The binder covers a surface on a UVR domain-containing protein from Candidatus Cloacimonadota. Leucines and isoleucines from the target's N-terminal helix and from helices near its C-terminus form a hydrophobic patch, bordered by acidic side chains and a polar, largely basic stretch. The binder is a 66-residue minibinder that meets this surface with its first two helices and the loop between them.

Target sequence: MNYILTLLEYPELNIPYPNLESNLSSPEKAYSQFSSPQEICEQQLKVQDGFLAVPMTDLQTIKEVKEELIQVINELAELEENCDYARADELRDIYEKLSKYLRDVYHKDYKIRHFTCEESKIKRRVVRAVNRALEEIEIIEPDLAKELRKSIEFGKTICYHQRRKIEVFGYWK

Starting binder sequence: SEEYEEALRAMFARLLRLAELKEQGKIKNFPFTRKEIISAYLSRFGGKMSAEEFYEELRKRMEAAQ

In silico complex, binder last:
């Protein structure tokens, strides 16, 4: 059970509980119906108006978009260095789409008013599994468990926060 | 953001040290294996390294965390 490791893979991301559970239980359920990160972004942009209408992409898709964005940034730098501005303009459009997708995903405020019965069961399973792992870590290294507990927020979604709240008292209040 | 990335790498190094102690029999109840921790680290950071370079990087961070 590796929910904590998954949270560390995607710091600062608000993850719906079903997305976290499905990522670990069914790797072949990835959105294979999309052929490219650009196509994925176009699909997500069309239905951006809240989680309830659109499955937020699985965590693998977010990872693939991040990797593609890094490649696009590197290629743009090369094209501009070589003065290939026509090619650079084509790639810049892709950059804007990928960048907007990631901004929207990382700034997504899930306005979940009610969980379905199934969503509540999923949340309960995830919260229980994370707490069990933290209890095991606490026996061995209490300071690590304390740090993880402070960094993991259990809300309507789950999030691992990287920021150091202790150094700036009240910054997080 | 480079500061936050380094802190995350240090967290993985701490977890990997604990998994190593579990394999040595020095602790009993650690919920993650070395393989799982390495897989998560590779997933987060490993896109531009060879597997050998990546294992060496993690090993160095494990030693530095001590």
């Amino acid at each position: 059970m590796n929910y904590i490791l998954t949270l560390l893979e995607y710091p600062e991301l608000n993850i719906p509980y079903p997305n976290l559970e499905s990522n670990l239980s069914s790797p072949e359920k990835a959105y294979s119906q999309f052929s490219s990160p650009q196509e994925i972004c176009e699909q997500q942009l069309k239905v951006q108006d809240g989680f309830l209408a659109v499955p937020m992409t699985d965590l693998q898709t977010i990872k693939e978009v991040k990797e593609e964005l890094i490649q696009v940034i590197n290629e743009l730098a090369e094209l501009e260095e070589n003065c290939d501005y026509a090619r650079a303009d084509e790639l810049r459009d892709i950059y804007e789409k990928l960048s907007k997708y990631l901004r929207d995903v990382y700034h997504k405020d899930y306005k979940i008013r009610h969980f379905t019965c199934e969503e509540s069961k999923i949340k309960r399973r995830v919260v229980r599994a994370v707490n069990r792992a933290l209890e095991e870590i606490e026996i061995i290294e209490p300071d690590l468990a304390k740090e993880l507990r402070k960094s993991i927020e259990f809300g309507k979604t789950i999030c691992y926060h990287q920021r150091r709240k202790i150094e700036v008292f009240g910054y997080w209040k | 953001s480079e500061e936050y990335e380094e802190a995350l790498r240090a967290m993985f190094a701490r977890l990997l040290r604990l998994a190593e102690l579990k394999e040595q029999g020095k602790i009993k109840n650690f919920p993650f294996t070395r393989k799982e921790i390495i897989s998560a680290y590779l997933s987060r950071f490993g896109g531009k390294m060879s597997a050998e370079e990546f294992y060496e990087e993690l090993r160095k961070r494990m030693e530095a965390a001590q």

All structures and outcomes here are computed, and none has been tested by experiment. Swaps always refer to the binder. Each is made on the working design, the best so far, and judged against it.

## Design 1: Y4R

With Y4R, predicted binding improves over the starting design. In the binder's first helix, Y4 lies against target Q162 and R163, with a backbone hydrogen bond to Q162. Arginine loses that bond but also reaches target R164, while binder M11 loses contact with target E147. The longer reach may help, though it brings like charges together. This becomes the working design.

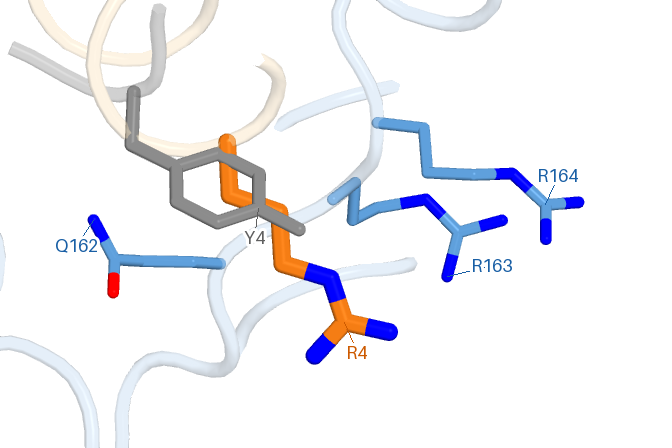
Y4R beside target Q162, R163 and R164, with the old side chain in gray, the new one in orange and target residues in blue. Each close-up shows one of several predicted models, with close polar atoms joined by dashes; the text follows the consensus of the predictions, so the two can differ.

## Design 2: L8M+E36I

Of the working design and the L8M+E36I variant, the better predicted binder is the working design, by far. Binder L8 rests against target L8 and P11, and binder E36, in the second helix, only grazes target L5. The variant cannot be placed reliably on the target, so neither swap can be singled out.

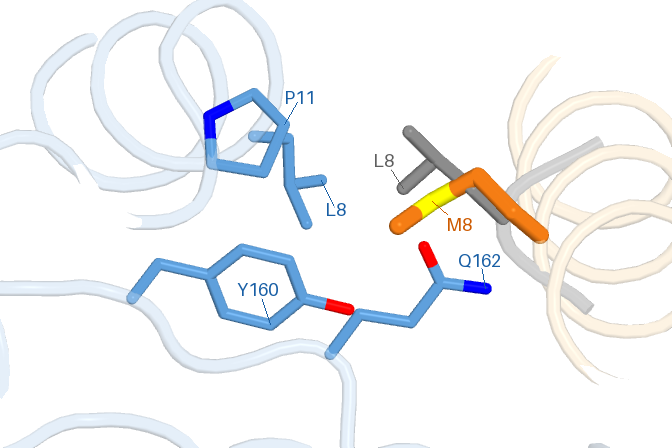
L8M with target L8, P11, Y160 and Q162.

## Design 3: E3Y+I37W

E3Y+I37W appears to impair binding severely in the prediction. Binder E3 sits at the fringe of target R164 and K165, and binder I37 presses against target L5. No dependable binding mode emerges. Tryptophan may be too bulky for the isoleucine's place, but an acid beside basic residues is lost as well.

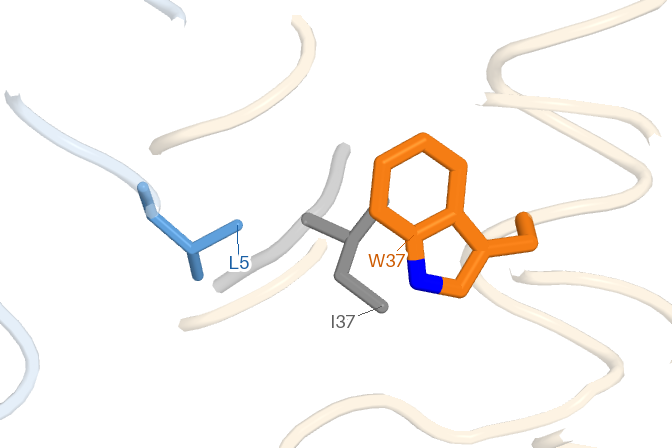
I37W near target L5, with the variant overlaid on the earlier design's pose.

## Design 4: E5D+L8E

E5D+L8E makes the binder no better or worse in predicted binding. Binder D5 keeps the hydrogen bond that E5 makes to target Q162. Binder E8 trades hydrophobic contact with target L8 and P11 for hydrogen bonds to Y160 and Q162. Binder A40 also meets target E9, and binder R44 bonds to the backbone of target L8. These gains may simply offset the lost packing, and the working design stays.

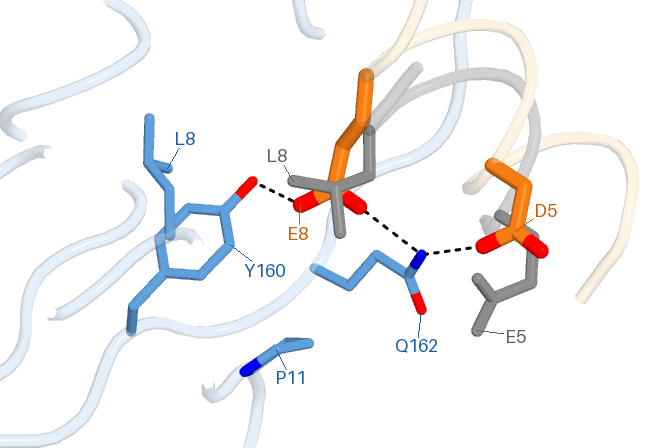
E5D+L8E with target L8, P11, Y160 and Q162.

## Design 5: P31H

What P31H does to predicted binding is reduce it sharply. In the binder's loop, P31 nestles against target A133, E136 and I137. Histidine offers a hydrogen bond to E136 instead, and neighbouring binder F32 loses target I137. A salt bridge gained between binder R14 and target E147 does not compensate. Proline's compact, rigid ring probably both fits this spot and holds the loop in shape.

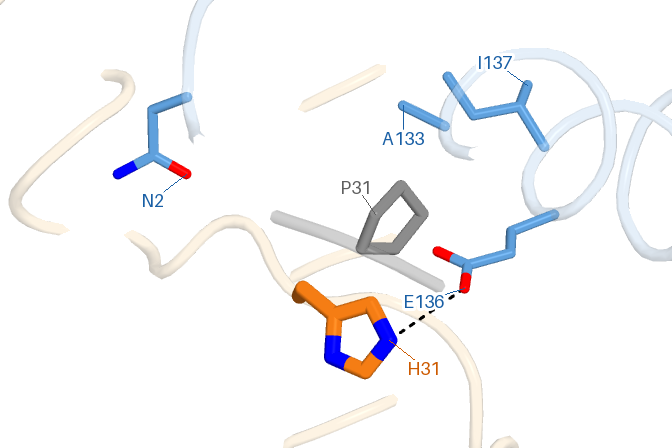
P31H with target N2, A133, E136 and I137.

## Design 6: R4N

The R4N variant is predicted to bind about as well as the working design. Asparagine gives up target R163 and R164 but stays against Q162 and restores the backbone hydrogen bond there. Binder M11 and R14 both regain target E147. Position 4 evidently has more than one way to engage this edge, and R4 is kept.

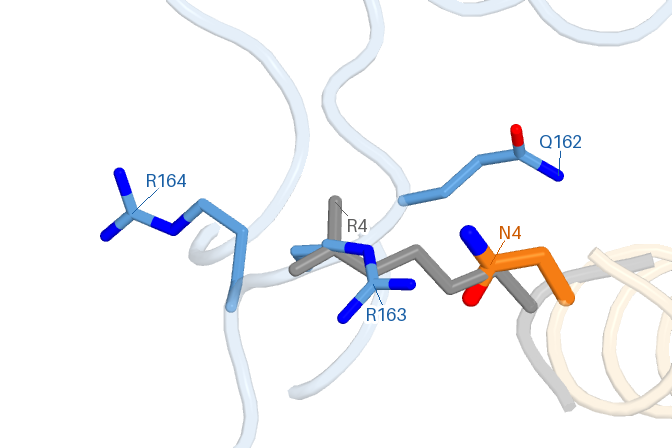
R4N with target Q162, R163 and R164.

## Design 7: R14K

With R14K, predicted binding deteriorates greatly. Binder R14, in the first helix, forms a salt bridge with target E141 and leans on L144 and Y171. With lysine, the binder has no trustworthy placement. Since the charge is unchanged, arginine's reach and its flat, hydrogen-bonding guanidinium group are probably what matter.

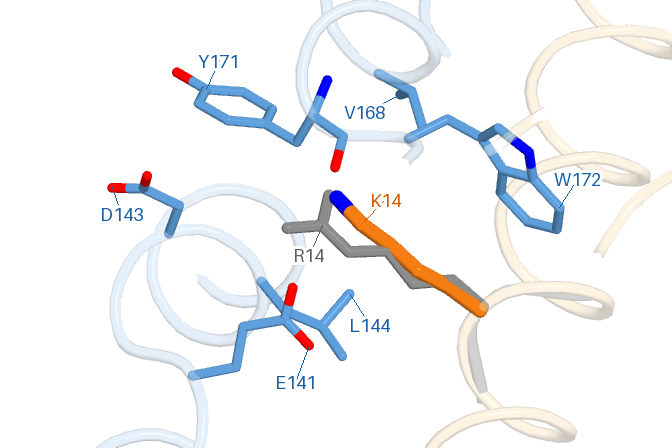
R14K overlaid on the earlier design's pose, with target E141, D143, L144, V168, Y171 and W172.

## Design 8: E3D+E5D

Between the working design and E3D+E5D, the better predicted binder is the variant. Where binder E3 only skims target R164 and K165, D3 settles against K165 and hydrogen-bonds to its backbone. Binder D5 retains the bond to target Q162, and binder M11 loses target L8. The shorter acid at position 3 may suit the nearby backbone, but it is not tested alone. Both swaps join R4 in the working design.

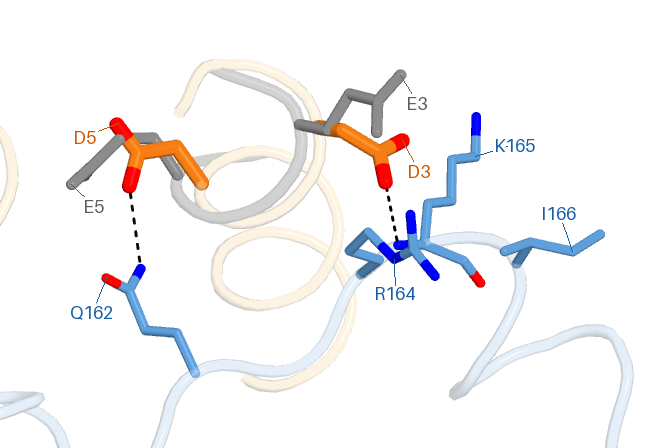
E3D+E5D with target Q162, R164, K165 and I166.

## Design 9: N29H

N29H appears to have no effect on predicted binding. Asparagine and histidine at this binder loop position both make only glancing contact with target E136 and I140, so there is probably little to gain or lose. The swap is not kept.

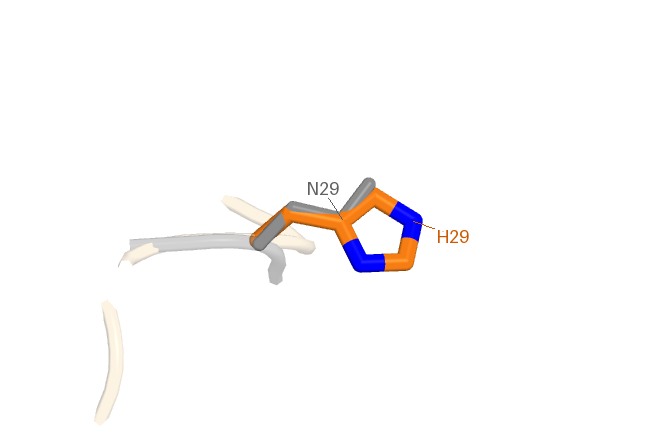
N29H, with no target residue near enough to be drawn.

## Design 10: L15K+L18H

L15K+L18H makes the binder's predicted binding much worse. In the first helix, L15 lightly contacts target L5, L8 and L144, and L18 brushes target I140, E141 and L144. The variant docks differently, with K15 forming a salt bridge to target E68 and H18 a hydrogen bond to target E75. Polar side chains likely fit poorly over the original hydrophobic patch, though the two effects cannot be separated.

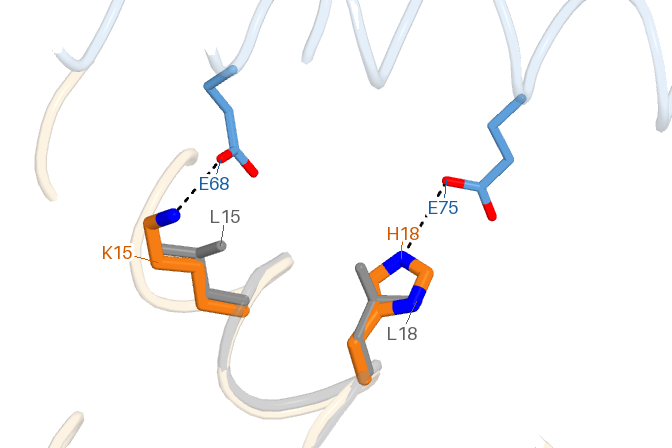
L15K+L18H with target E68 and E75, the old binder overlaid on the new pose.

## Design 11: E6T+M11R

The predicted effect of E6T+M11R is a steep drop in binding. Binder E6 hardly reaches target K165, whereas binder M11 lies against target L144, L148 and W172. The variant finds no convincing position. Placing a charge among those hydrophobic residues is the likelier cause, although it is not isolated.

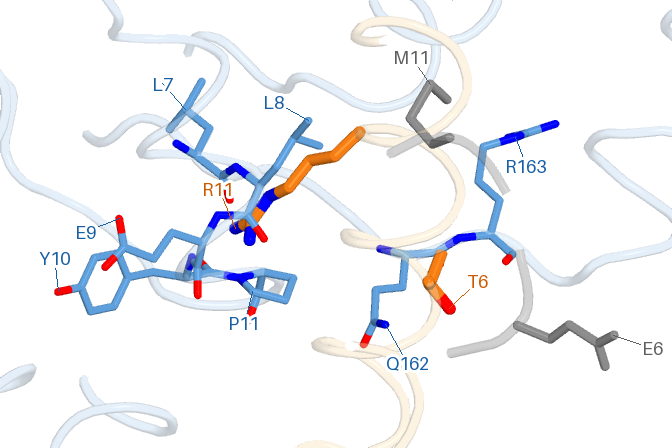
E6T+M11R overlaid on the earlier design's pose, with target L7, L8, E9, Y10, P11, Q162 and R163.

## Design 12: D3E+R44F

The D3E+R44F variant is expected to bind far less avidly than the working design. Binder D3 holds the backbone of target K165, and binder R44, in the second helix, lies along target E9 and P11. The modelled complex becomes uncertain. Earlier working designs tolerate E3, so suspicion falls on exchanging a positive charge beside E9 for an aromatic ring.

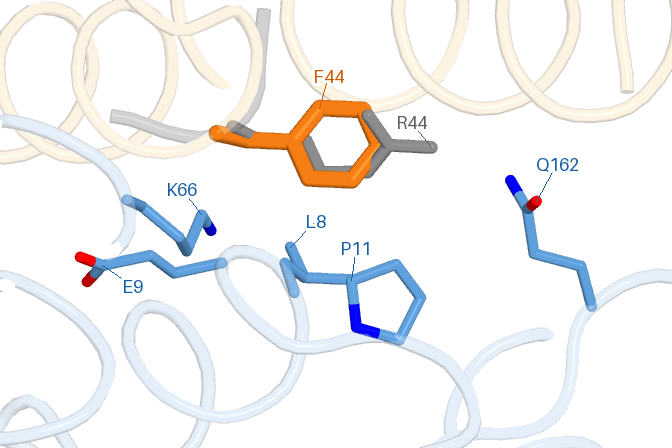
R44F with target L8, E9, P11, K66 and Q162.

## Design 13: D5S+P31A

With D5S+P31A, computed binding falls off badly. The swaps replace the aspartate that hydrogen-bonds to target Q162 and the proline set against target A133, E136 and I137, and no reliable pose remains. The result agrees with P31H in suggesting a need for proline, but D5S could contribute.

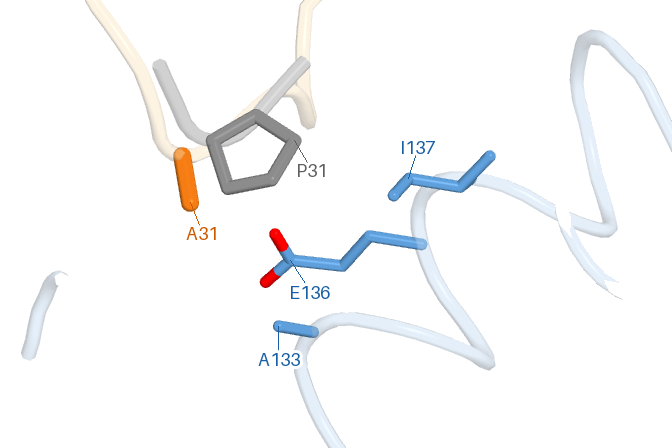
P31A with target A133, E136 and I137.

## Design 14: L8Q+F54A

Of the working design and L8Q+F54A, the variant is the better predicted binder. Binder L8 rests against target L8, P11 and Y160, whereas Q8 hydrogen-bonds to the backbone of target L8 and to Q162. Binder A40 gains target E9, and binder A7 loses target V168. Position 54, in the binder's third helix, has no lasting target contact either way.

A neutral amide that can both donate and accept hydrogen bonds may suit this partly polar site better than leucine, methionine or glutamate. F54A could also act indirectly through the fold. Both swaps enter the working design.

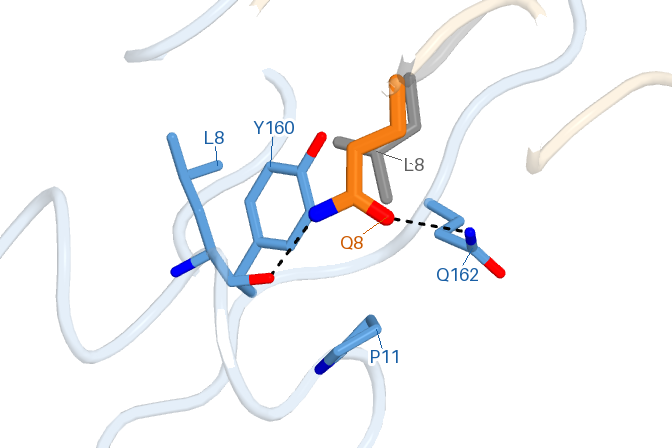
L8Q with target L8, P11, Y160 and Q162.

## Design 15: N29K+K48R

N29K+K48R appears to leave predicted binding unchanged. Binder K29 now lies against target E136, and binder M11 picks up target W172. Binder R48, in a later loop, only grazes target N74, as K48 does. Both swapped positions are peripheral, which may explain why the added contact brings no gain. Neither swap is kept.

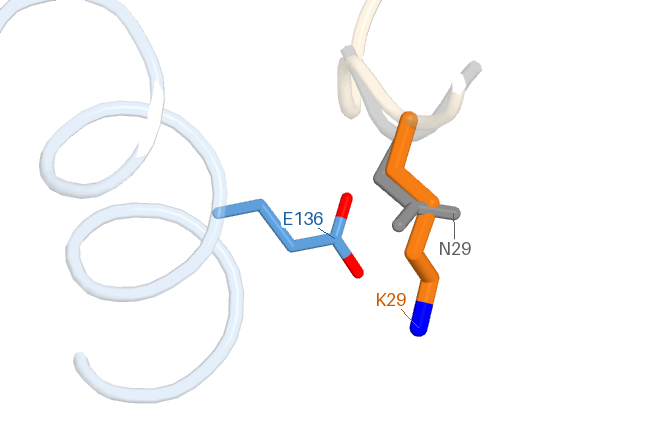
N29K with target E136.

## Design 16: K48R

K48R alone makes no real difference to predicted binding. Arginine preserves the charge and sits more fully against target N74 than lysine does, but this outlying contact seems to add little. The binder keeps K48.

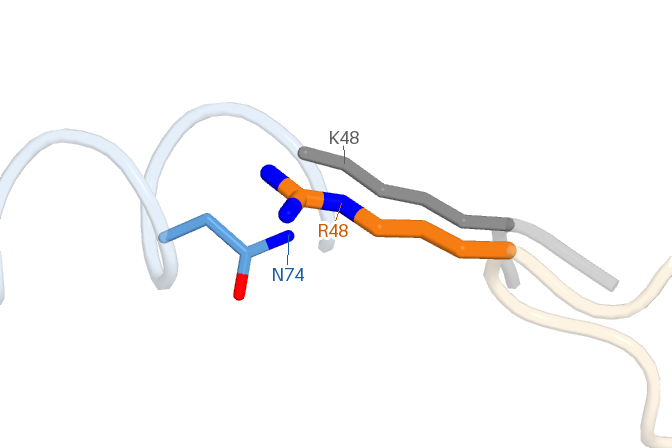
K48R with target N74.

## Design 17: D3E+R61I

What D3E+R61I does to predicted binding is essentially nothing. Binder E3 stays against target R164 but loses K165 and its backbone hydrogen bond, while binder A7 gains R164. Position 61, in the third helix, stays clear of the target. The K165 bond therefore seems dispensable in this setting, and the working design stands.

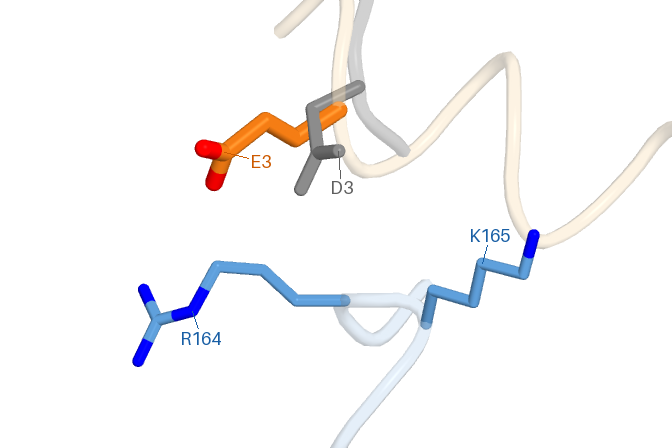
D3E with target R164 and K165.

## The final design

The best design overall is design 14, which carries E3D+Y4R+E5D+L8Q+F54A. It is predicted to bind far better than the starting design, and its interface is modelled with confidence.

Final binder sequence: SEDRDEAQRAMFARLLRLAELKEQGKIKNFPFTRKEIISAYLSRFGGKMSAEEAYEELRKRMEAAQ

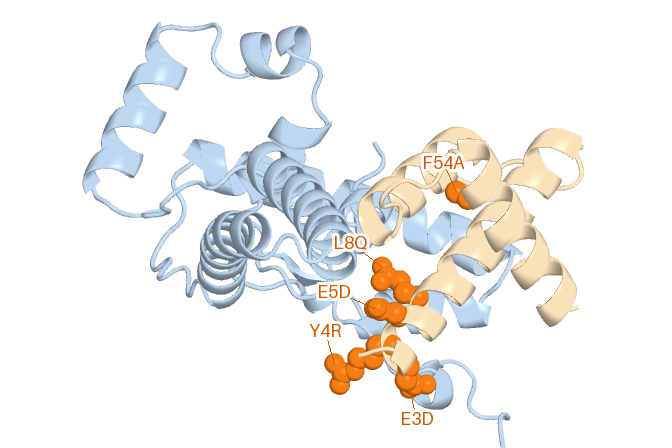
The final complex, with the target in pale blue, the binder in pale orange and side chains that differ from the start as orange spheres.

## What the target wants

The predictions favor a hydrophobic centre. Binder M11 covers target L144 and L148, binder F12 meets target L8, and binder I37 meets target L5. The binder loop's I27, F30, P31 and F32 spread over target I4, L5, I137 and I140. Of these, only P31 is swapped alone, and the results favor keeping it.

Beside that centre, they favor arginine at binder position 14, facing target E141 and D143, and more tentatively at 44, along target E9. Toward target Q162 to K165, they favor polar side chains at the start of the first helix: an acid at 3 and 5, arginine or asparagine at 4, and glutamine at 8. Binder positions 29, 48 and 61 tolerate the swaps tried.

The predictions argue against lysine at 14 and histidine at 31. On evidence from paired swaps only, they also disfavor charged or polar residues at 11, 15 and 18, and aromatic rings at 37 and 44.